Designing a nanobody against a DUF3297 protein

The target is a DUF3297 domain-containing protein from Aquabacterium: MSDNHAERPALPDHLAVDPRSPHHDRTVLAHDIGIRFNDKERHDVEEYCISEGWVKVAAGKTVDRKGRPLLIKLKGKVEVFYR

The starting nanobody, numbered sequentially along its chain, is: QVQLVESGGGPVEAGGSLRLSCAASGRTDDILVMAWFRQAPGKEREFLSVLFWASGSTSIADSVKGRFTMSRDPAKITVYLQMNGLKPEDTAVYYCAAITGGLGFRPSDESKYDDWGQGTQVTVSS

The predicted pose of the binder on its target:
Amino acid sequence: MSDNHAERPALPDHLAVDPRSPHHDRTVLAHDIGIRFNDKERHDVEEYCISEGWVKVAAGKTVDRKGRPLLIKLKGKVEVFYR
Amino acid sequence: QVQLVESGGGPVEAGGSLRLSCAASGRTDDILVMAWFRQAPGKEREFLSVLFWASGSTSIADSVKGRFTMSRDPAKITVYLQMNGLKPEDTAVYYCAAITGGLGFRPSDESKYDDWGQGTQVTVSS
Repeated sequence: MSDNHAERPALPDHLAVDPRSPHHDRTVLAHDIGIRFNDKERHDVEEYCISEGWVKVAAGKTVDRKGRPLLIKLKGKVEVFYR
Repeated sequence: QVQLVESGGGPVEAGGSLRLSCAASGRTDDILVMAWFRQAPGKEREFLSVLFWASGSTSIADSVKGRFTMSRDPAKITVYLQMNGLKPEDTAVYYCAAITGGLGFRPSDESKYDDWGQGTQVTVSS
């Protein structure tokens, strides 16, 4: 049985789960991705940018006027990896 | 919103096999992963397996590794749980779940799953 890790794309500098974002990438999002922020693994990231050093996370269960989760930006060291 | 419908549960004798199905409908283009969980009477819900939709890659919980396998039919937008060597302790309600958003989630964290099926009962007699 072939190893499906062999054809994983390079992890981008900037990635968003929102399909309306220009940084959305379904081919990357199809894989098991780990994210460390300030050396601790996070499991609640909605968007990251390595070069600018931030992640965006949901602020609890709060939604905006259009029913989308309210995001907050956290500045810090971002590392991403395939699991 | 994704709707999930499980099927294939029922009574089975110990040592037997069952294949569970979970068909997805609705906004299925948003699916990132689909997973199987189960809940035995009086116990907390237990993660069994996850499938990453676009790649077909799967991961199986250690407690059922070697006996359970997960697969998909992308044309039907359906996942399966093949259960072999069934034991009375496998008696549970089996749930299908899906994640449609988020990065870095742990597949075993049930709180990250956006959509859930109603469950299908598996009863293994000794």

Every structure and outcome here is a computed prediction, and none has been tested by experiment.

We begin with three substitutions in the nanobody, S55L in CDR2 and G102Q and L103I in CDR3. The starting design has no reliable pose, so we cannot say what the old residues touch. This variant underperforms the start in silico. It finds no dependable placement either, which leaves no contacts to explain the difference, and the start remains the running best.

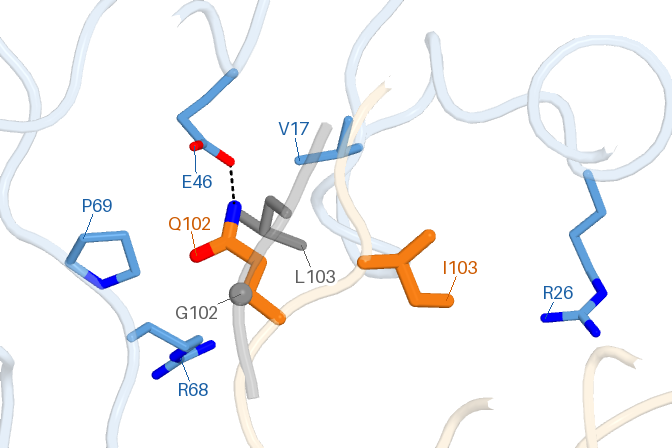
L103I and G102Q near target V17, R26 and E46, with the old binder laid onto the new pose; in close-ups, old side chains are gray, new ones orange and target residues blue. Only one of the repeated predictions is pictured each time, with dashes for its possible hydrogen bonds; only those that persist from model to model count as bonds in the text.

Next comes G104A alone, in CDR3, again with no known contacts for the old residue. The substitution is predicted to boost binding, and the variant becomes the running best. We now have a pose to look at: A104 rests against target I35 and makes a backbone hydrogen bond to target H43. The added methyl probably supplies a small hydrophobic contact while making the loop less flexible.

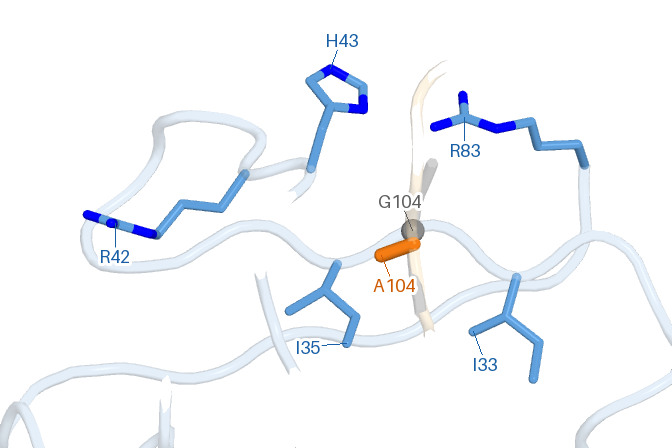
G104A beside target I33, I35 and H43.

From there, consider A54L with L103Y. In CDR2, A54 lies against target A30 and H31 and shares a backbone-to-backbone hydrogen bond with A30. L103 sits among target L29, I33, I35, V45 and Y48. The pair is expected to hurt badly. The model can no longer place the binder with confidence. Both substitutions add bulk where the chains already meet, and tyrosine brings a hydroxyl to a greasy patch, so either could be responsible.

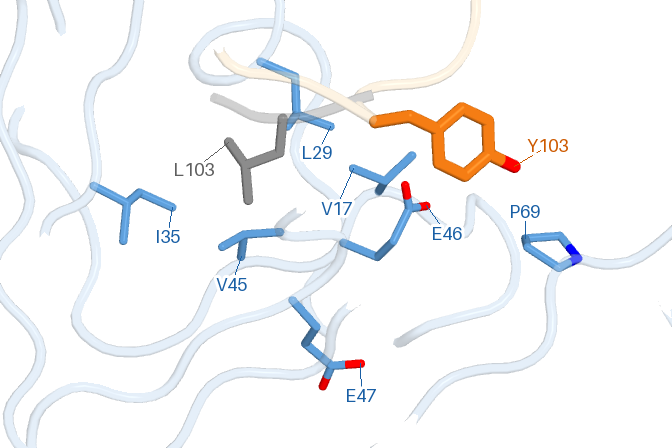
L103Y overlaid on the earlier pose, among target V17, L29, I35 and V45.

Now take F52L, A54P and K112R. The ring of F52 lies on target H31 and D32, A54 has its backbone bond to target A30, and K112 just grazes target H43 and D44. In silico, this variant underperforms by a wide margin. No convincing pose survives. Leucine lacks the flat aromatic face, and proline restricts the backbone and has no amide hydrogen to donate. Either may matter more than the mild change at 112.

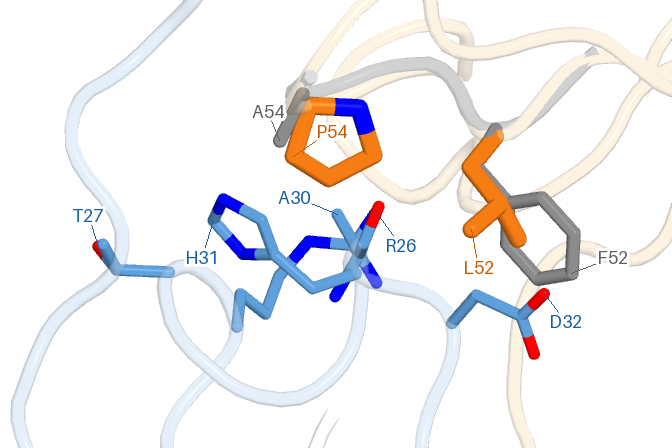
A54P and F52L overlaid on the earlier pose, near target A30, H31 and D32.

What about F52I with R106M? F52 covers target H31 and D32, while R106, in CDR3, leans on target H43 and hydrogen-bonds to it. Together they are predicted to diminish binding sharply. The placement becomes uncertain. Isoleucine is a poor copy of a ring, and methionine gives up arginine's hydrogen-bond donors, so two contacts may be weakened at once.

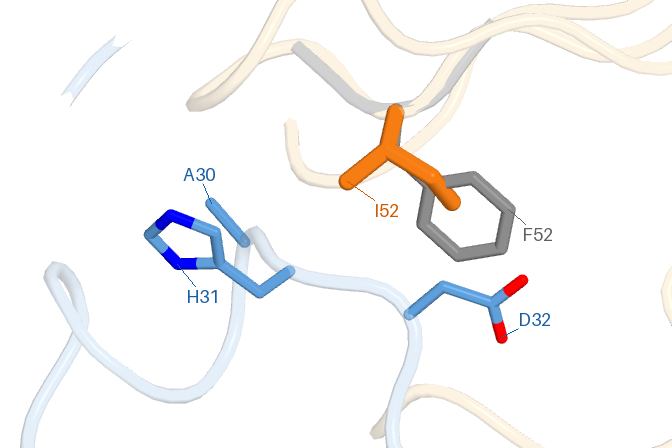
F52I overlaid on the earlier pose, by target A30, H31 and D32.

Another variant pairs F52M with S55R. Alongside F52 and its contact with target H31 and D32, S55 only brushes target N4, A30 and H31. These substitutions are expected to hurt a great deal. Again there is no trustworthy pose. The repeated trouble when F52 is replaced suggests that a hydrophobic chain cannot stand in for the ring, though the long, charged R55 may contribute.

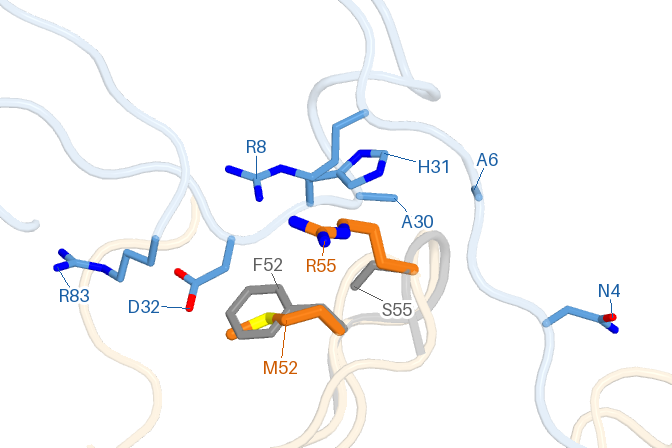
F52M and S55R overlaid on the earlier pose, near target N4, A30, H31 and D32.

We turn to A54G and T100I. A54 touches target A30 and H31 and bonds to the A30 backbone, and T100, in CDR3, makes only slight contact with target R26. This variant outperforms the running best in silico and takes its place. G54 gives up the packing but keeps the hydrogen bond, and I100 gains a backbone hydrogen bond to target R26. Glycine may let CDR2 settle more comfortably against the target helix, but we cannot divide the credit between the two.

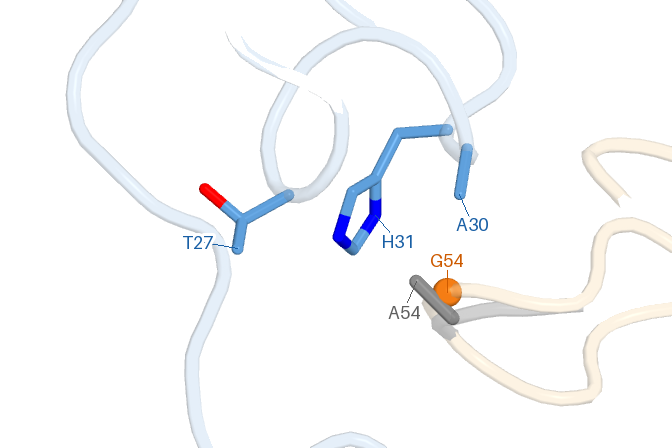
A54G beside target T27, A30 and H31.

On that background we try F52I, G54F and S57N, all in CDR2. F52 rests on target H31 and D32, G54 bonds to the backbone of target A30, and S57 has no consistent contact. The combination is predicted to diminish binding greatly. The binder loses its defined position. One ring has left a site where it packs, and another has arrived where the backbones approach closely, and either could plausibly disrupt the fit.

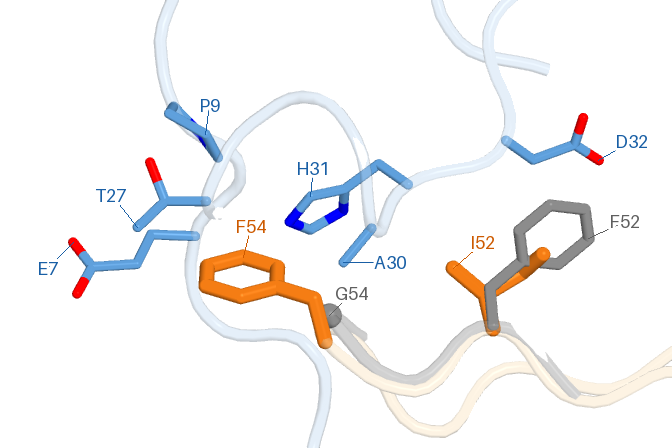
G54F and F52I overlaid on the earlier pose, near target T27, A30, H31 and D32.

Staying in CDR2, we come to W53D and S57R. W53 only skims target A30, and S57 has no regular partner on the target. This pair is expected to help, and it gives us a new running best. D53 forms a salt bridge with target R26, and R57 forms one with target D32. The backbone hydrogen bonds to R26 also rearrange, with binder I31 gaining one while binder D30 and I100 lose theirs. Matching charges is the likely benefit, although the two bridges need not contribute equally.

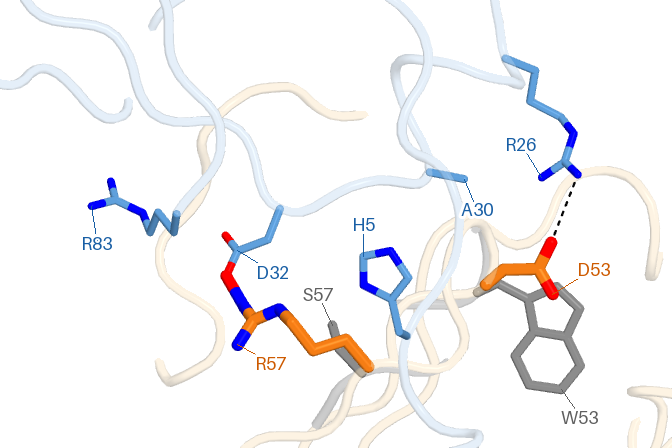
W53D and S57R with target R26, A30, D32 and R83.

The following variant carries D30E and L32F in CDR1, plus R106Y. Binder D30 lightly touches target R26, binder L32 lies on target L29 and A30, and R106 rests on target H43. It underperforms in silico and is set aside. The nanobody adopts a different pose, with E30 making no lasting contact and F32 lying on target R26. Y106 spreads over target G34, E41, R42, H43 and R83, hydrogen-bonds to E41 and pairs backbones with I33. That is an impressive reach for one residue, but it may come at the cost of a better overall arrangement.

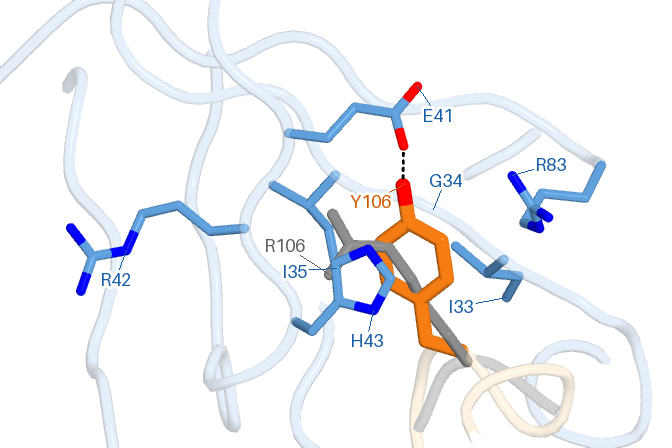
R106Y among target I33, G34, E41, R42, H43 and R83, with the old binder laid onto the new pose.

Then there is G101N by itself, at a CDR3 position that just reaches target V17. Predicted binding is essentially unchanged, and the running best stays as it is. N101 makes the same glancing contact, suggesting that there is room for an asparagine here but little for it to do.

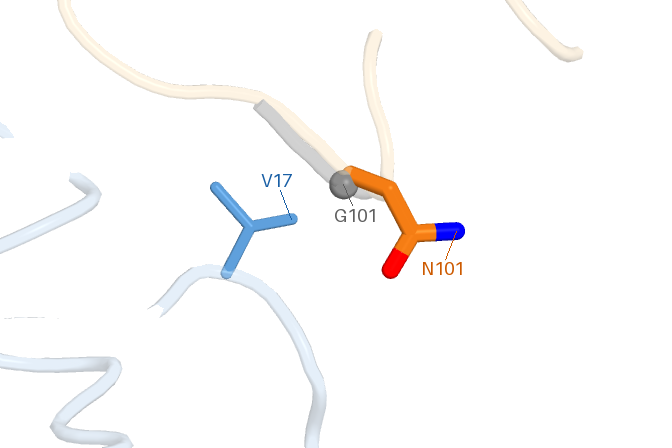
G101N beside target V17.

Now consider S55H, L103V and A104Q. S55 grazes target A30 and H31. L103 nestles among target V17, L29, I33, I35, V45 and Y48, and A104 contacts target G34 and I35, with its backbone bond to H43. The set is expected to hurt severely. No reliable pose emerges. Valine may be too short to fill leucine's place, and glutamine too long and polar for alanine's, though the histidine cannot be cleared either.

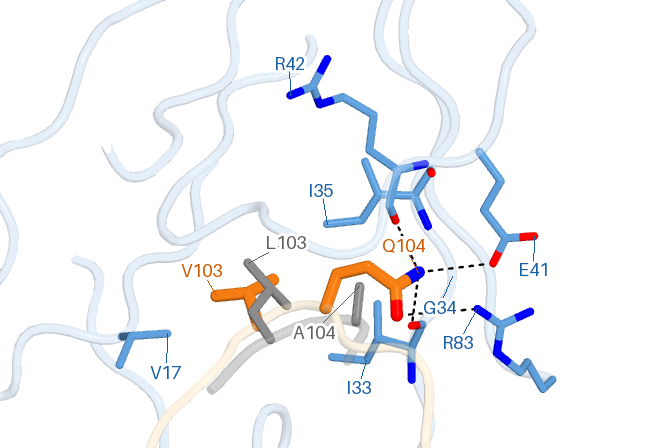
L103V and A104Q near target V17, I33, G34 and I35.

Our next substitutions are I31Y, F52V and A104F, one in each CDR. Binder I31 makes a backbone hydrogen bond to target R26, F52 lies on target H31 and D32, and A104 sits against target G34 and I35 while bonding to H43. This variant heavily underperforms the running best in silico. Its placement is unresolved. Removing the ring at 52 and crowding position 104 are both plausible causes, and the tyrosine's role is unknown.

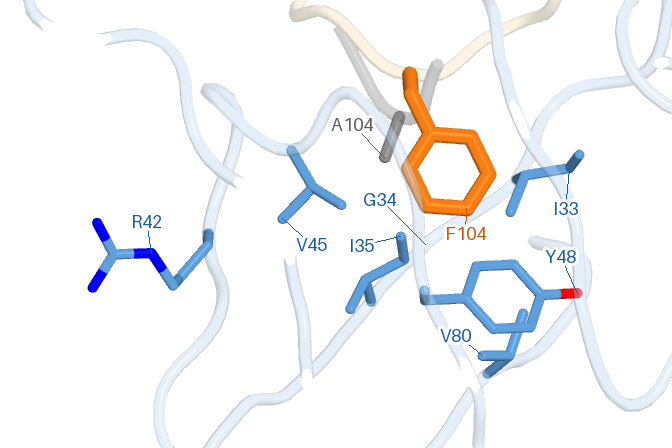
A104F overlaid on the earlier pose, among target I33, G34, I35 and V45.

Here we combine V33A, D53W and G101N. Binder V33, in CDR1, has no persistent target contact, D53 holds the salt bridge to target R26, and G101 brushes target V17. The prediction is a boost in binding, so all three are carried forward. The restored W53 exchanges the salt bridge for a backbone-to-backbone hydrogen bond with target A30. Binder A33 still makes no steady contact, and N101 skims target V17, P19 and R26. Elsewhere, R57 now lies against target R83 and binder L32 against target R26, while binder D30 takes over backbone bonding to R26 from binder D29 and I31.

So the salt bridge at 53 is dispensable, which hints that R57 is the more useful of the two charged substitutions. Since G101N alone makes little difference, the gain may come from the tryptophan, from alanine letting the loops resettle, or from the combination.

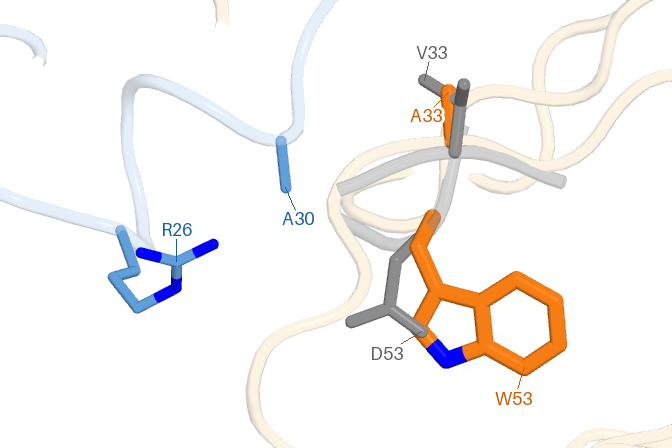
D53W and V33A near target R26 and A30.

From this running best, we try F52R with R57S. F52 covers target H31 and D32, and R57 lies along target D32 and R83, salt-bridged to D32. Binding is predicted to diminish steeply. The model no longer settles on a pose. An arginine at 52 might in principle pair with target D32, but it does not appear to make up for losing both the ring and the existing bridge.

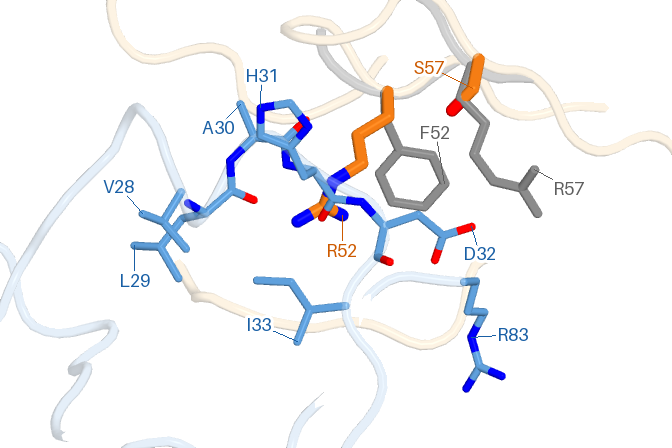
F52R and R57S overlaid on the earlier pose, near target H31, D32 and R83.

Take L32I together with K112G. Binder L32 fits against target R26, L29 and A30, whereas K112 has only fleeting contact with target H43 and E46. The variant underperforms dramatically in silico. The pose shifts: binder I32 keeps target L29 and A30 but loses R26, and G112 makes no stable contact. W53 loses its bond to target A30, R57 its packing on target D32, and L103 its contact with target L29. In exchange, F52 reaches target A30, N101 meets target P19, and R57 bonds to the backbone of target R83. Isoleucine's branch near the backbone may unseat CDR1, or glycine may loosen CDR3.

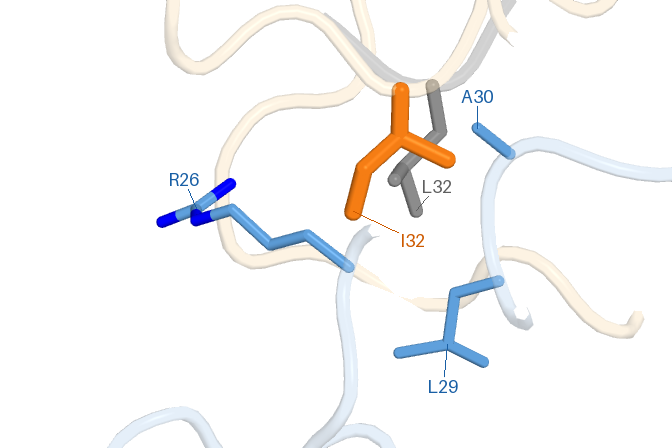
L32I against target R26, L29 and A30.

Now look at G54L alone, replacing the glycine whose backbone bonds to that of target A30. It is expected to hurt substantially. L54 keeps that bond and adds packing on target T27, A30 and H31, but neighbouring W53 loses its own bond to A30. The likely reading is that a bulky side chain keeps the loop from lying close to the helix. That would also fit the earlier variants with leucine or phenylalanine here.

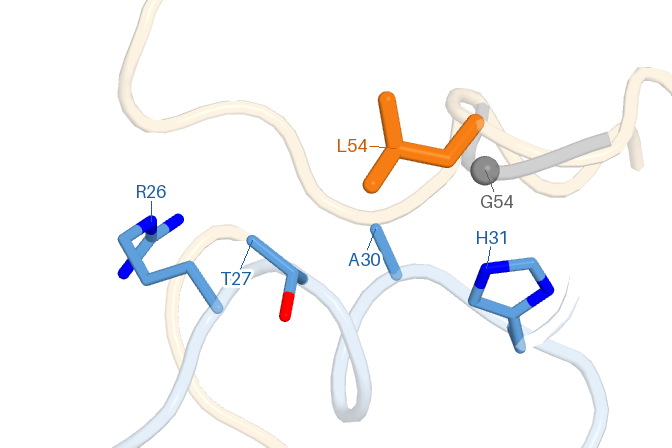
G54L beside target R26, T27, A30 and H31.

The best design overall is therefore the one that emerges from V33A, D53W and G101N. It differs from the start by V33A, A54G, S57R, T100I, G101N and G104A, has a confidently modelled interface, and far outperforms the start in silico.

Its sequence is: QVQLVESGGGPVEAGGSLRLSCAASGRTDDILAMAWFRQAPGKEREFLSVLFWGSGRTSIADSVKGRFTMSRDPAKITVYLQMNGLKPEDTAVYYCAAIINGLAFRPSDESKYDDWGQGTQVTVSS

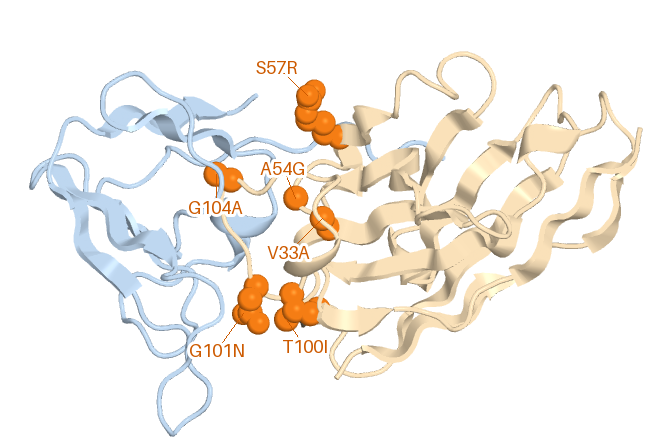
The whole final complex, with the target pale blue, the binder pale orange and side chains that differ from the start as orange spheres.

So what does this target want from a binder? In CDR3, the predictions favor a leucine at 103, reaching into the hydrophobic patch of target V17, L29, I33, I35 and V45. They favor a small alanine at 104, lying on target I33, G34 and I35 with a backbone bond to H43, and R106 resting on that same histidine. In CDR2, they favor the F52 ring over target H31 and D32, the W53 and G54 backbones bonded to target A30, and an arginine at 57 to pair with target D32. Binder L32 fits against target R26, L29 and A30, while binder D30 and I100 hold R26 through backbone hydrogen bonds.

The clearest thing to avoid is bulk at 54. The predictions also disfavor replacing F52, L103 or binder L32, and going larger than alanine at 104, although those changes always come with other substitutions. Throughout, they favor side chains that fit while preserving the backbone hydrogen bonds, even over larger ones that touch more of the target.